The target is a GyrI-like domain-containing protein from Paenibacillus.

Target sequence: MSGNKTVLADILQVREVKQKAISLIGLQGVRLEDQHELFRGLESRLNEIDTKSNSYPYLVITPDFRPVVGVEAGSFGKVPLGMIAYTIPADDYVVFRFEKKHIGDFWSNICSNENQASYNIDLTKPRFERFSPELQPSGMVEWHLPVRRT

Starting binder sequence: DELDEDEFFFSLRLLIHLMLALLFSKKNGKVNKEIKKELRRQVEKFEKHADKYSDSIAPMIEDMKAFLKEN

The predicted pose of the binder on its target:
């Protein structure tokens, strides 16, 4: 430690993003607990998605709390049997970036009553996480939470 | 008896996502009853199998339990 007090910016990075729509092809589950099976299912069937833009997955949590695990697709094509097409809406998002070990600090910042009013988060819209190669080895997460437009 | 690190984080992540849904996706000023039921179930499950509370996690669990009693 440098001898300085750890500040929130060292633990939790927050930024606002205007995100274009992201078209996914993938699998939908019933409960968020299903996600491990969804990730494995997508991985085993990745070659069936001819229009994928890359191979790293997204996790979407829908407003009715169902998981979608998919890859970005760059064009309209056939959706493989048993898969779905899902579009993450173009919208404004607040993005929280933190190491997994700091999830309690995320809670203190966003989920506690004292800080909830600081963010215009609107989970009547879907939220998502991108599992990119730069995040996975570092134990980092980036949670994209939609915000109310005014 | 002891959850591995990935399962522990998965459990906390699930709890946080459930709680976010309850806090930020109200309909007509009311929490979603099915998500509330699931949060209760997951908190009870987490407490049965988790021996590894840190100082930053224990307050989170107590906040969730208090939320469940009030709502």
């Amino acid at each position: 430690m440098s001898g300085n007090k750890t500040v929130l910016a060292d633990i939790l990075q927050v930024r606002e993003v205007k995100q274009k729509a992201i078209s996914l092809i993938g699998l939908q589950g019933v409960r968020l607990e299903d996600q491990h099976e969804l990730f494995r299912g997508l991985e085993s069937r990745l070659n069936e998605i001819d229009t994928k833009s890359n191979s790293y997955p997204y996790l979407v949590i829908t407003p009715d709390f169902r998981p979608v695990v998919g890859v970005e697709a760059g064009s309209f094509g056939k959706v493989p049997l048993g898969m779905i097409a899902y579009t993450i809406p173009a919208d404004d998002y607040v993005v929280f970036r933190f190491e997994k070990k700091h999830i309690g600090d995320f809670w203190s910042n966003i989920c506690s009553n004292e800080n909830q009013a600081s963010y215009n988060i609107d989970l009547t819209k879907p939220r998502f996480e991108r599992f990119s190669p730069e995040l996975q080895p570092s134990g980092m997460v980036e949670w994209h939470l939609p915000v109310r437009r005014t | 008896d002891e959850l591995d690190e990935d399962e522990f984080f998965f459990s906390l992540r699930l709890l946080i996502h459930l709680m976010l849904a309850l806090l930020f996706s109200k309909k007509n000023g009311k929490v979603n009853k099915e998500i509330k039921k699931e949060l209760r179930r997951q908190v009870e499950k987490f407490e049965k199998h988790a021996d590894k509370y840190s100082d930053s996690i224990a307050p989170m669990i107590e906040d969730m339990k208090a939320f469940l009693k009030e709502n």

All structures and effects described here come from a predictive model, and real binding may differ.

## Round 1: four positions in helices 1 and 2

The binder mutations F9->I + A21->F + F24->I + E38->A ranked below the starting design, which remained the reference. I9 kept target K100 but lost I103 and V141, while I24 held only target L123, giving up Q116 and I121. F21 newly reached L123, and A38 lost the salt bridge to target R31. Shrinking two aromatics probably cost packing, though no mutation was isolated.

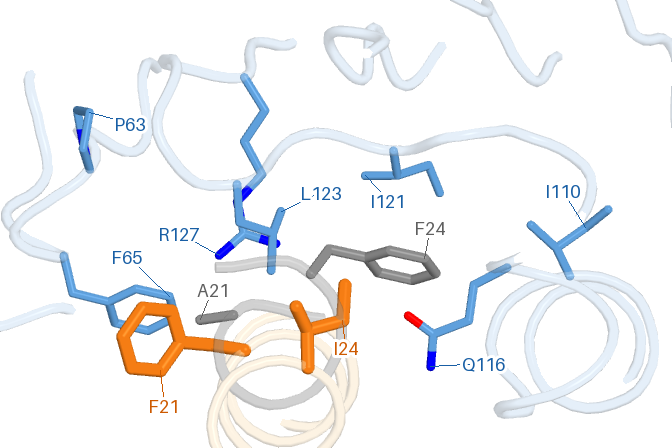
Binder F24->I and A21->F near target F65, Q116, I121 and L123, with old side chains gray, new ones orange and target residues blue. Throughout, dashed lines are the polar contacts of just the one model drawn; the discussion ignores those that don't recur across predictions.

## Round 2: position 20

L20->F had a positive predicted effect and became the reference. On the target, this helix 1 leucine had touched only C111, whereas the phenylalanine also reached L123, R127 and W143. The larger ring apparently filled space that leucine left open.

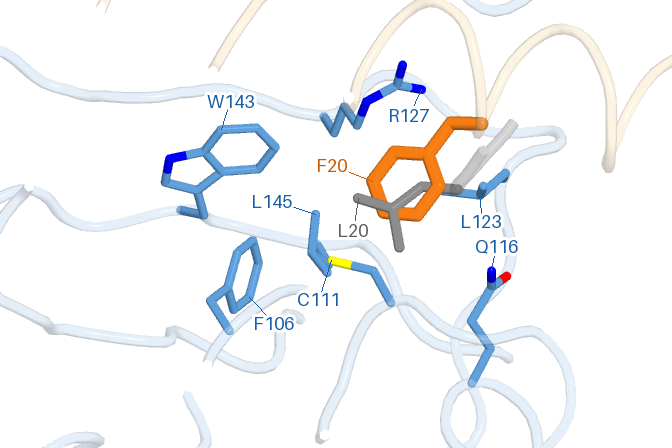
Binder L20->F among target C111, L123, R127 and W143.

## Round 3: positions 10, 16, 21 and 57

With F10->Y + I16->L + A21->D + I57->R, predicted affinity was lower, and the set was dropped. Y10 kept target H36 but lost Q35 and F39. L16 retained isoleucine's partners, and R57 in helix 3 found no stable one. D21 formed a salt bridge with target R127, but placing a carboxylate against target F65 may have carried a desolvation cost.

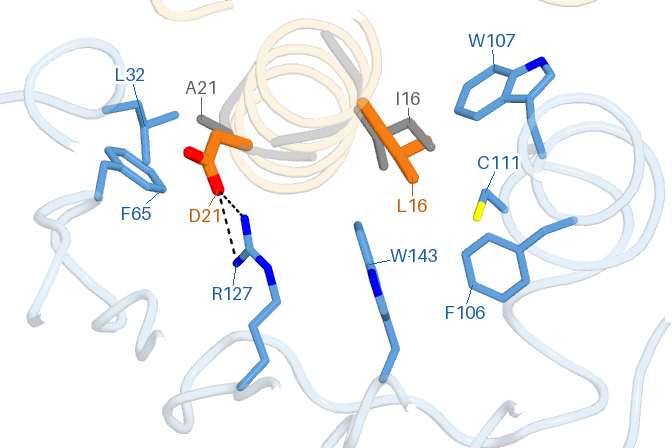
Binder I16->L and A21->D with target F65, F106, W107, R127 and W143.

## Round 4: positions 24 and 53

F24->V + Y53->M scored below the reference and was not kept. F24 had spanned target F65, L123 and T124, while valine reached only L123. Binder position 53, in a loop, made no lasting target contact either way. Lost packing at 24 is a plausible cause, but an indirect effect of the loop mutation cannot be excluded.

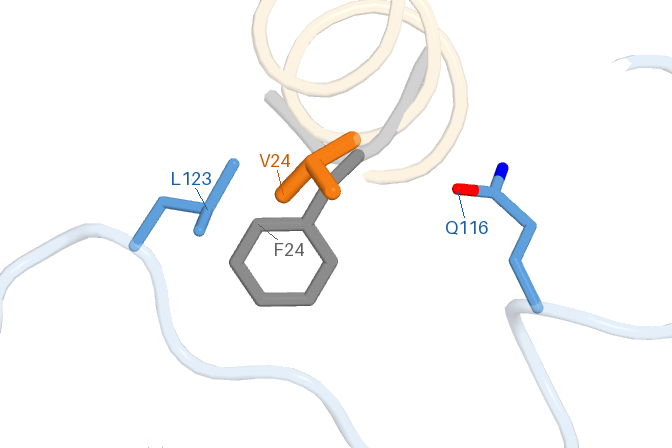
Binder F24->V near target Q116 and L123, with the old binder superposed on the new pose.

## Round 5: positions 14, 16, 17 and 35

L14->R + I16->M + H17->W + I35->Y made the binder much less likely to bind, by the model, so the reference stood. W17 lost histidine's hydrogen bond to target R127 and its packing on W143, and binder R13 and F20 also came off that tryptophan. M16 lost target I103 while gaining C111, and R14 put a charge beside target L32. A hydrogen bond from Y35 to the backbone of target D64 did not compensate. The bulky indole at 17 may have disturbed the centre of the interface.

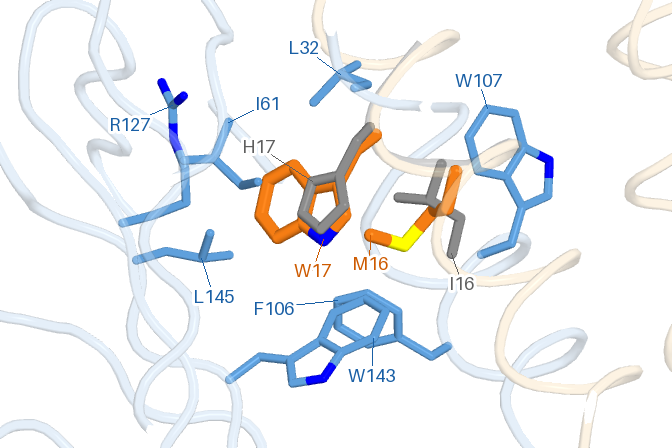
Binder H17->W and I16->M with target L32, I61, W107, R127 and W143.

## Round 6: positions 9 and 63

The pair F9->Y + D63->Y ranked higher and was carried forward. Y9 preserved the ring's packing on target K100, I103 and V141 and added hydrogen bonds to E129 and W143, as suits a hydrophobic site with polar groups within reach. In helix 3, Y63 gave up aspartate's hydrogen bond to target W107 but still packed against it. Either tyrosine, or both, could account for the gain.

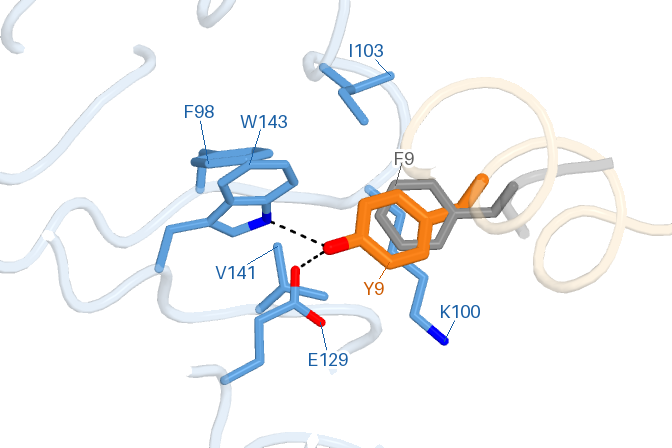
Binder F9->Y among target K100, I103, E129, V141 and W143.

## Round 7: position 38

The predicted effect of E38->M was negative, and glutamate stayed. Methionine still packed on target E33 and removed the like-charge pairing between that residue and helix 2. This looks favorable, so the contacts do not explain the result.

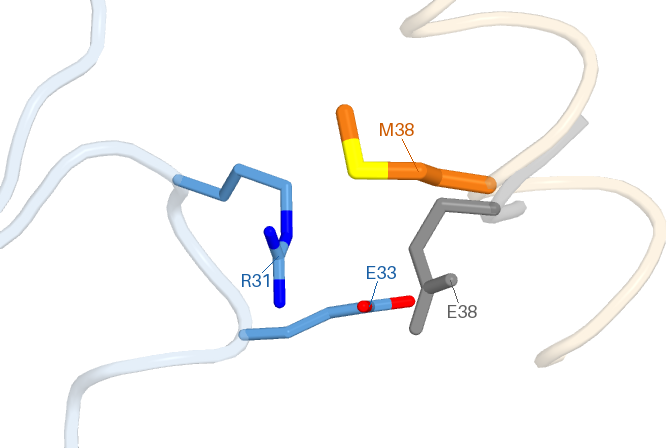
Binder E38->M beside target R31 and E33.

## Round 8: position 13

R13->K left the ranking essentially unchanged and was not adopted. Lysine kept the salt bridge to target E129, the hydrogen bond to Q35 and the packing on W143, but lost L59. The pose shifted, with binder H17 and L18 gaining target F65 while Y9 lost its hydrogen bond to target E129. These changes may have roughly cancelled.

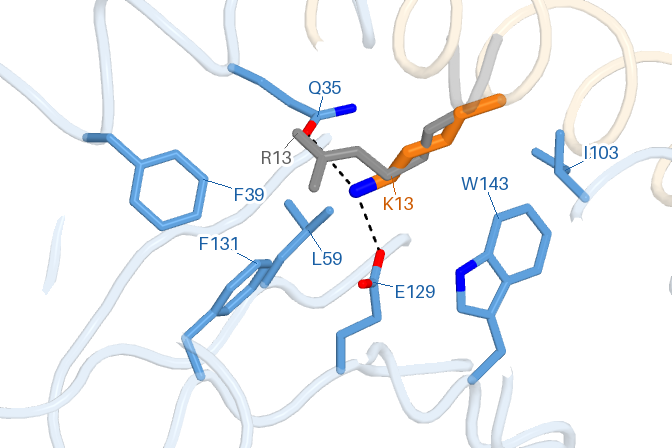
Binder R13->K with target Q35, L59, E129 and W143.

## Round 9: position 38

E38->I scored about level with the reference, which was retained. Like methionine, isoleucine packed on target E33 without repelling it. Removing this negative charge had brought no predicted benefit with either side chain.

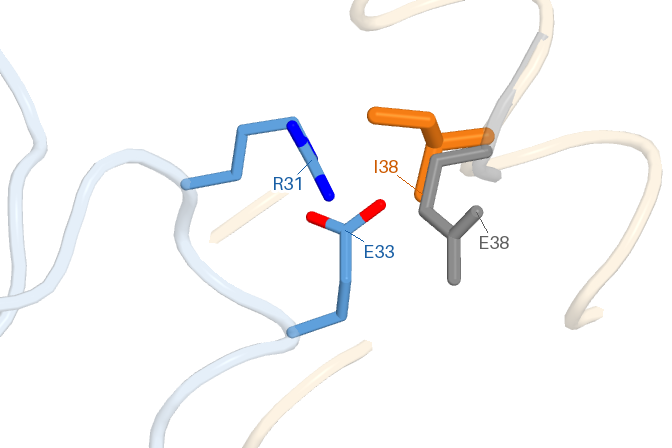
Binder E38->I beside target R31 and E33.

## Round 10: positions 9, 18, 38 and 60

Y9->F + L18->Q + E38->D + M60->Q ranked far lower and was discarded. The model could not place the binder reliably, so the new contacts could not be read. The mutations removed the hydrogen-bonding hydroxyl at 9, shortened the acid at 38, and put polar amides where L18 had covered target L32 and M60 had covered target W107. Since F9 had been tolerated earlier, those hydrophobic losses are the stronger suspects.

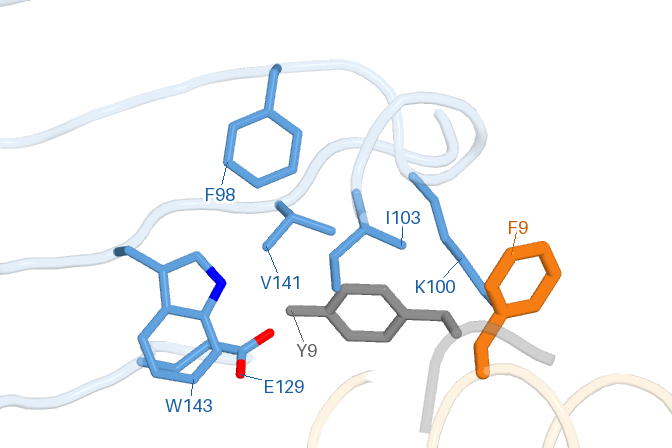
Binder Y9->F with target K100, I103, E129, V141 and W143.

## Round 11: position 63

Y63->V lowered predicted affinity, so tyrosine was kept. Valine only grazed target W107, against which the tyrosine had packed. This single mutation suggests that position 63 needs enough reach to engage the indole.

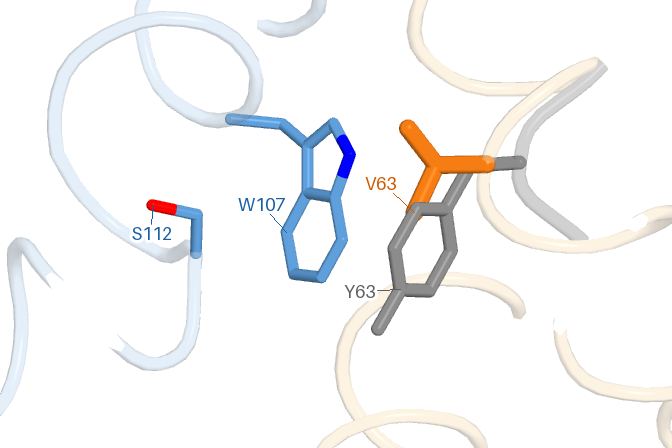
Binder Y63->V near target W107 and S112.

## Round 12: positions 21 and 56

A21->V + S56->L made little predicted difference, and the reference was unchanged. Valine met target F65 just as alanine had. In the binder's loop, S56 had merely brushed the target around G104 and D105, and leucine made no steady contact. Neither larger side chain found a new partner.

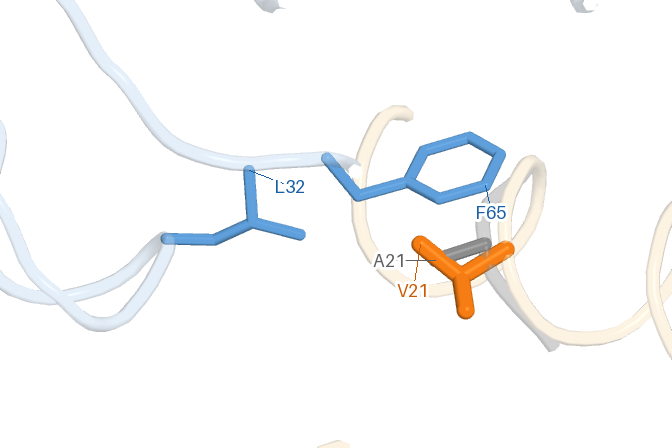
Binder A21->V beside target L32 and F65.

## Round 13: positions 13, 20, 23 and 38

R13->M + F20->Q + L23->Q + E38->M scored above the reference and replaced it. M13 gave up the salt bridge to target E129 and the hydrogen bond to Q35, packing instead on L59, E129 and W143. Binder H17 took over hydrogen bonding to Q35 and E129 and released target R127. Q20 traded aromatic packing for hydrogen bonds to target R127 and Q116.

Binder F10 gained target F131, M38 packed on target R31 and E33, and Q23 made only glancing contacts, while Y9 lost its bond to target E129. The rearranged polar network may explain the gain, but the credit belongs to the set, which included a mutation, E38->M, that had ranked lower alone.

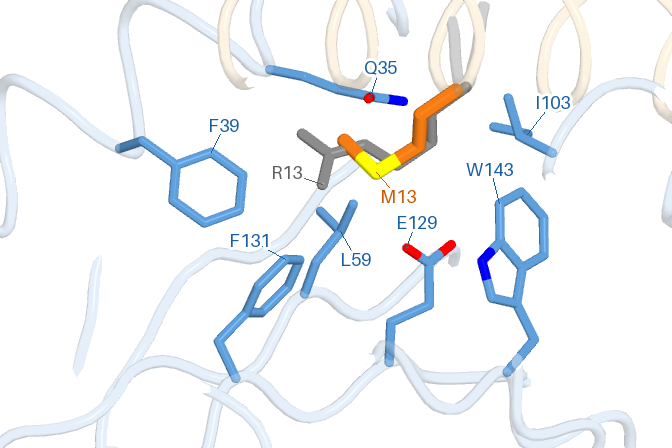
Binder R13->M with target Q35, L59, E129, F131 and W143.

## Round 14: position 13

By the model, M13->K made binding less likely, and methionine remained. Lysine kept the same packing partners and restored a salt bridge to target E129. Binder Y9 regained its hydrogen bond to that glutamate, but H17 lost its own, and Q20 lost its bond to target Q116. A cation here, tolerated in the earlier background, may have competed with the new network.

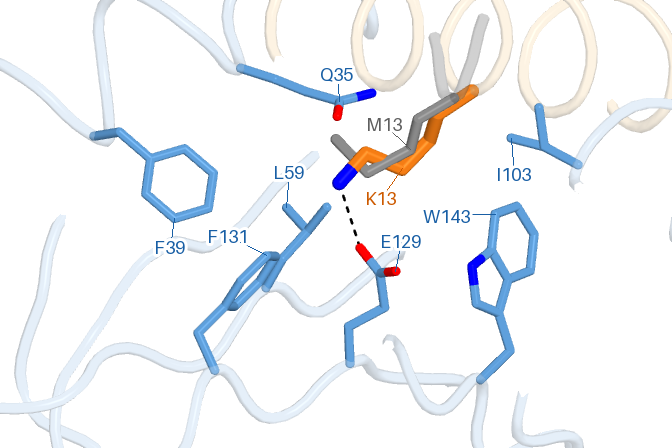
Binder M13->K with target L59, E129 and W143.

## Round 15: positions 16 and 24

Predicted affinity barely moved with I16->V + F24->V, and neither was carried forward. V16 still packed on target I103, W107 and W143. V24 lost target T124 but, unlike in round 4, held F65 as well as L123. Binder Q23 also gained hydrogen bonds to target Q116 and the backbone of C111, perhaps offsetting the smaller side chains.

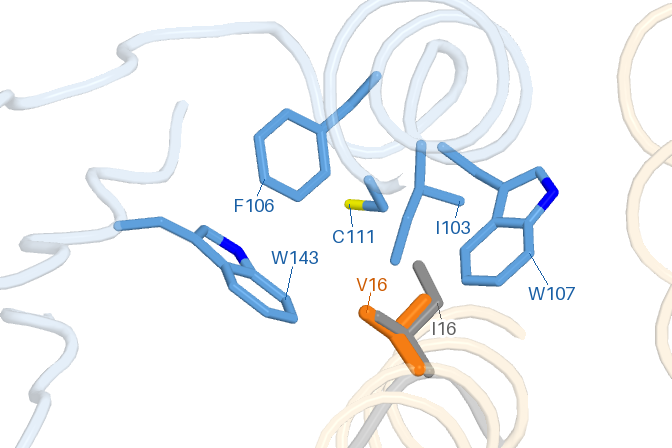
Binder I16->V among target I103, F106, W107 and W143.

## Round 16: positions 17, 21, 24 and 63

H17->L + A21->F + F24->Y + Y63->L had a strongly negative predicted effect and was rejected. L17 packed on target L32 and I61 but lost W143 and could not hydrogen bond to Q35 or E129. Y24 and L63 had no stable target contacts, and F21 reached only target F65, as alanine had. With several anchors gone together, the loss cannot be assigned to one.

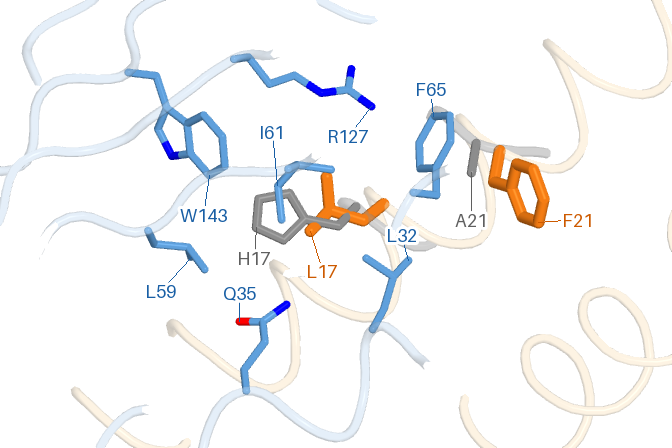
Binder H17->L and A21->F with target L32, Q35, I61, F65 and W143.

## Round 17: position 6

D6->E ranked about the same as the reference and was not kept. Both acids, near the start of helix 1, formed a salt bridge with target K100, so the extra methylene seemed to matter little.

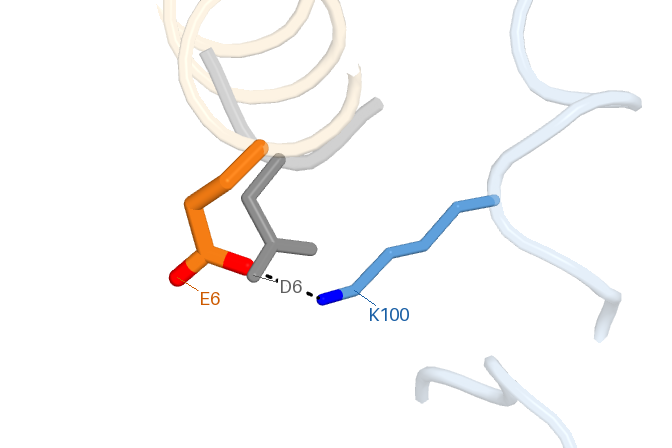
Binder D6->E beside target K100.

## The final design and what the predictions favor

The best design came from round 13 and ranked far above the start, with a confidently predicted interface. Relative to the starting binder, it carried F9->Y + R13->M + L20->Q + L23->Q + E38->M + D63->Y.

Final binder sequence: DELDEDEFYFSLMLLIHLMQALQFSKKNGKVNKEIKKMLRRQVEKFEKHADKYSDSIAPMIEYMKAFLKEN

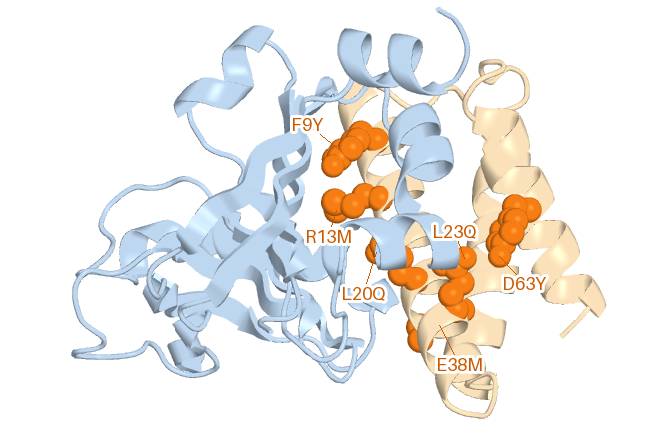
The final complex, with the target pale blue, the binder pale orange and side chains that differ from the start as orange spheres.

The predictions favored an interface carried by helix 1, with hydrophobic packing around a polar centre. That meant tyrosine at binder position 9 against target I103, V141 and W143, methionine at 13 against target L59 and W143, and histidine at 17 bonding to target Q35 and E129. Position 20 did well with either an aromatic ring or, in the final combination, a glutamine reaching target Q116 and R127.

Around these, the favored design had an acid at 6 for target K100 and hydrophobic residues at 10, 14, 16, 18, 21 and 24, with valine tolerated at 16, 21 and, in one background, 24. Target W107 was covered by binder M19, M60, M64 and an aromatic at 63. Position 38 showed no consistent preference.

The single mutations argued against shortening Y63 to valine or putting lysine at 13 in the final network. Less certainly, since they came in groups, the predictions disfavored replacing H17, shrinking the aromatic at 9, and putting polar or charged side chains at 14, 18, 21 or 60.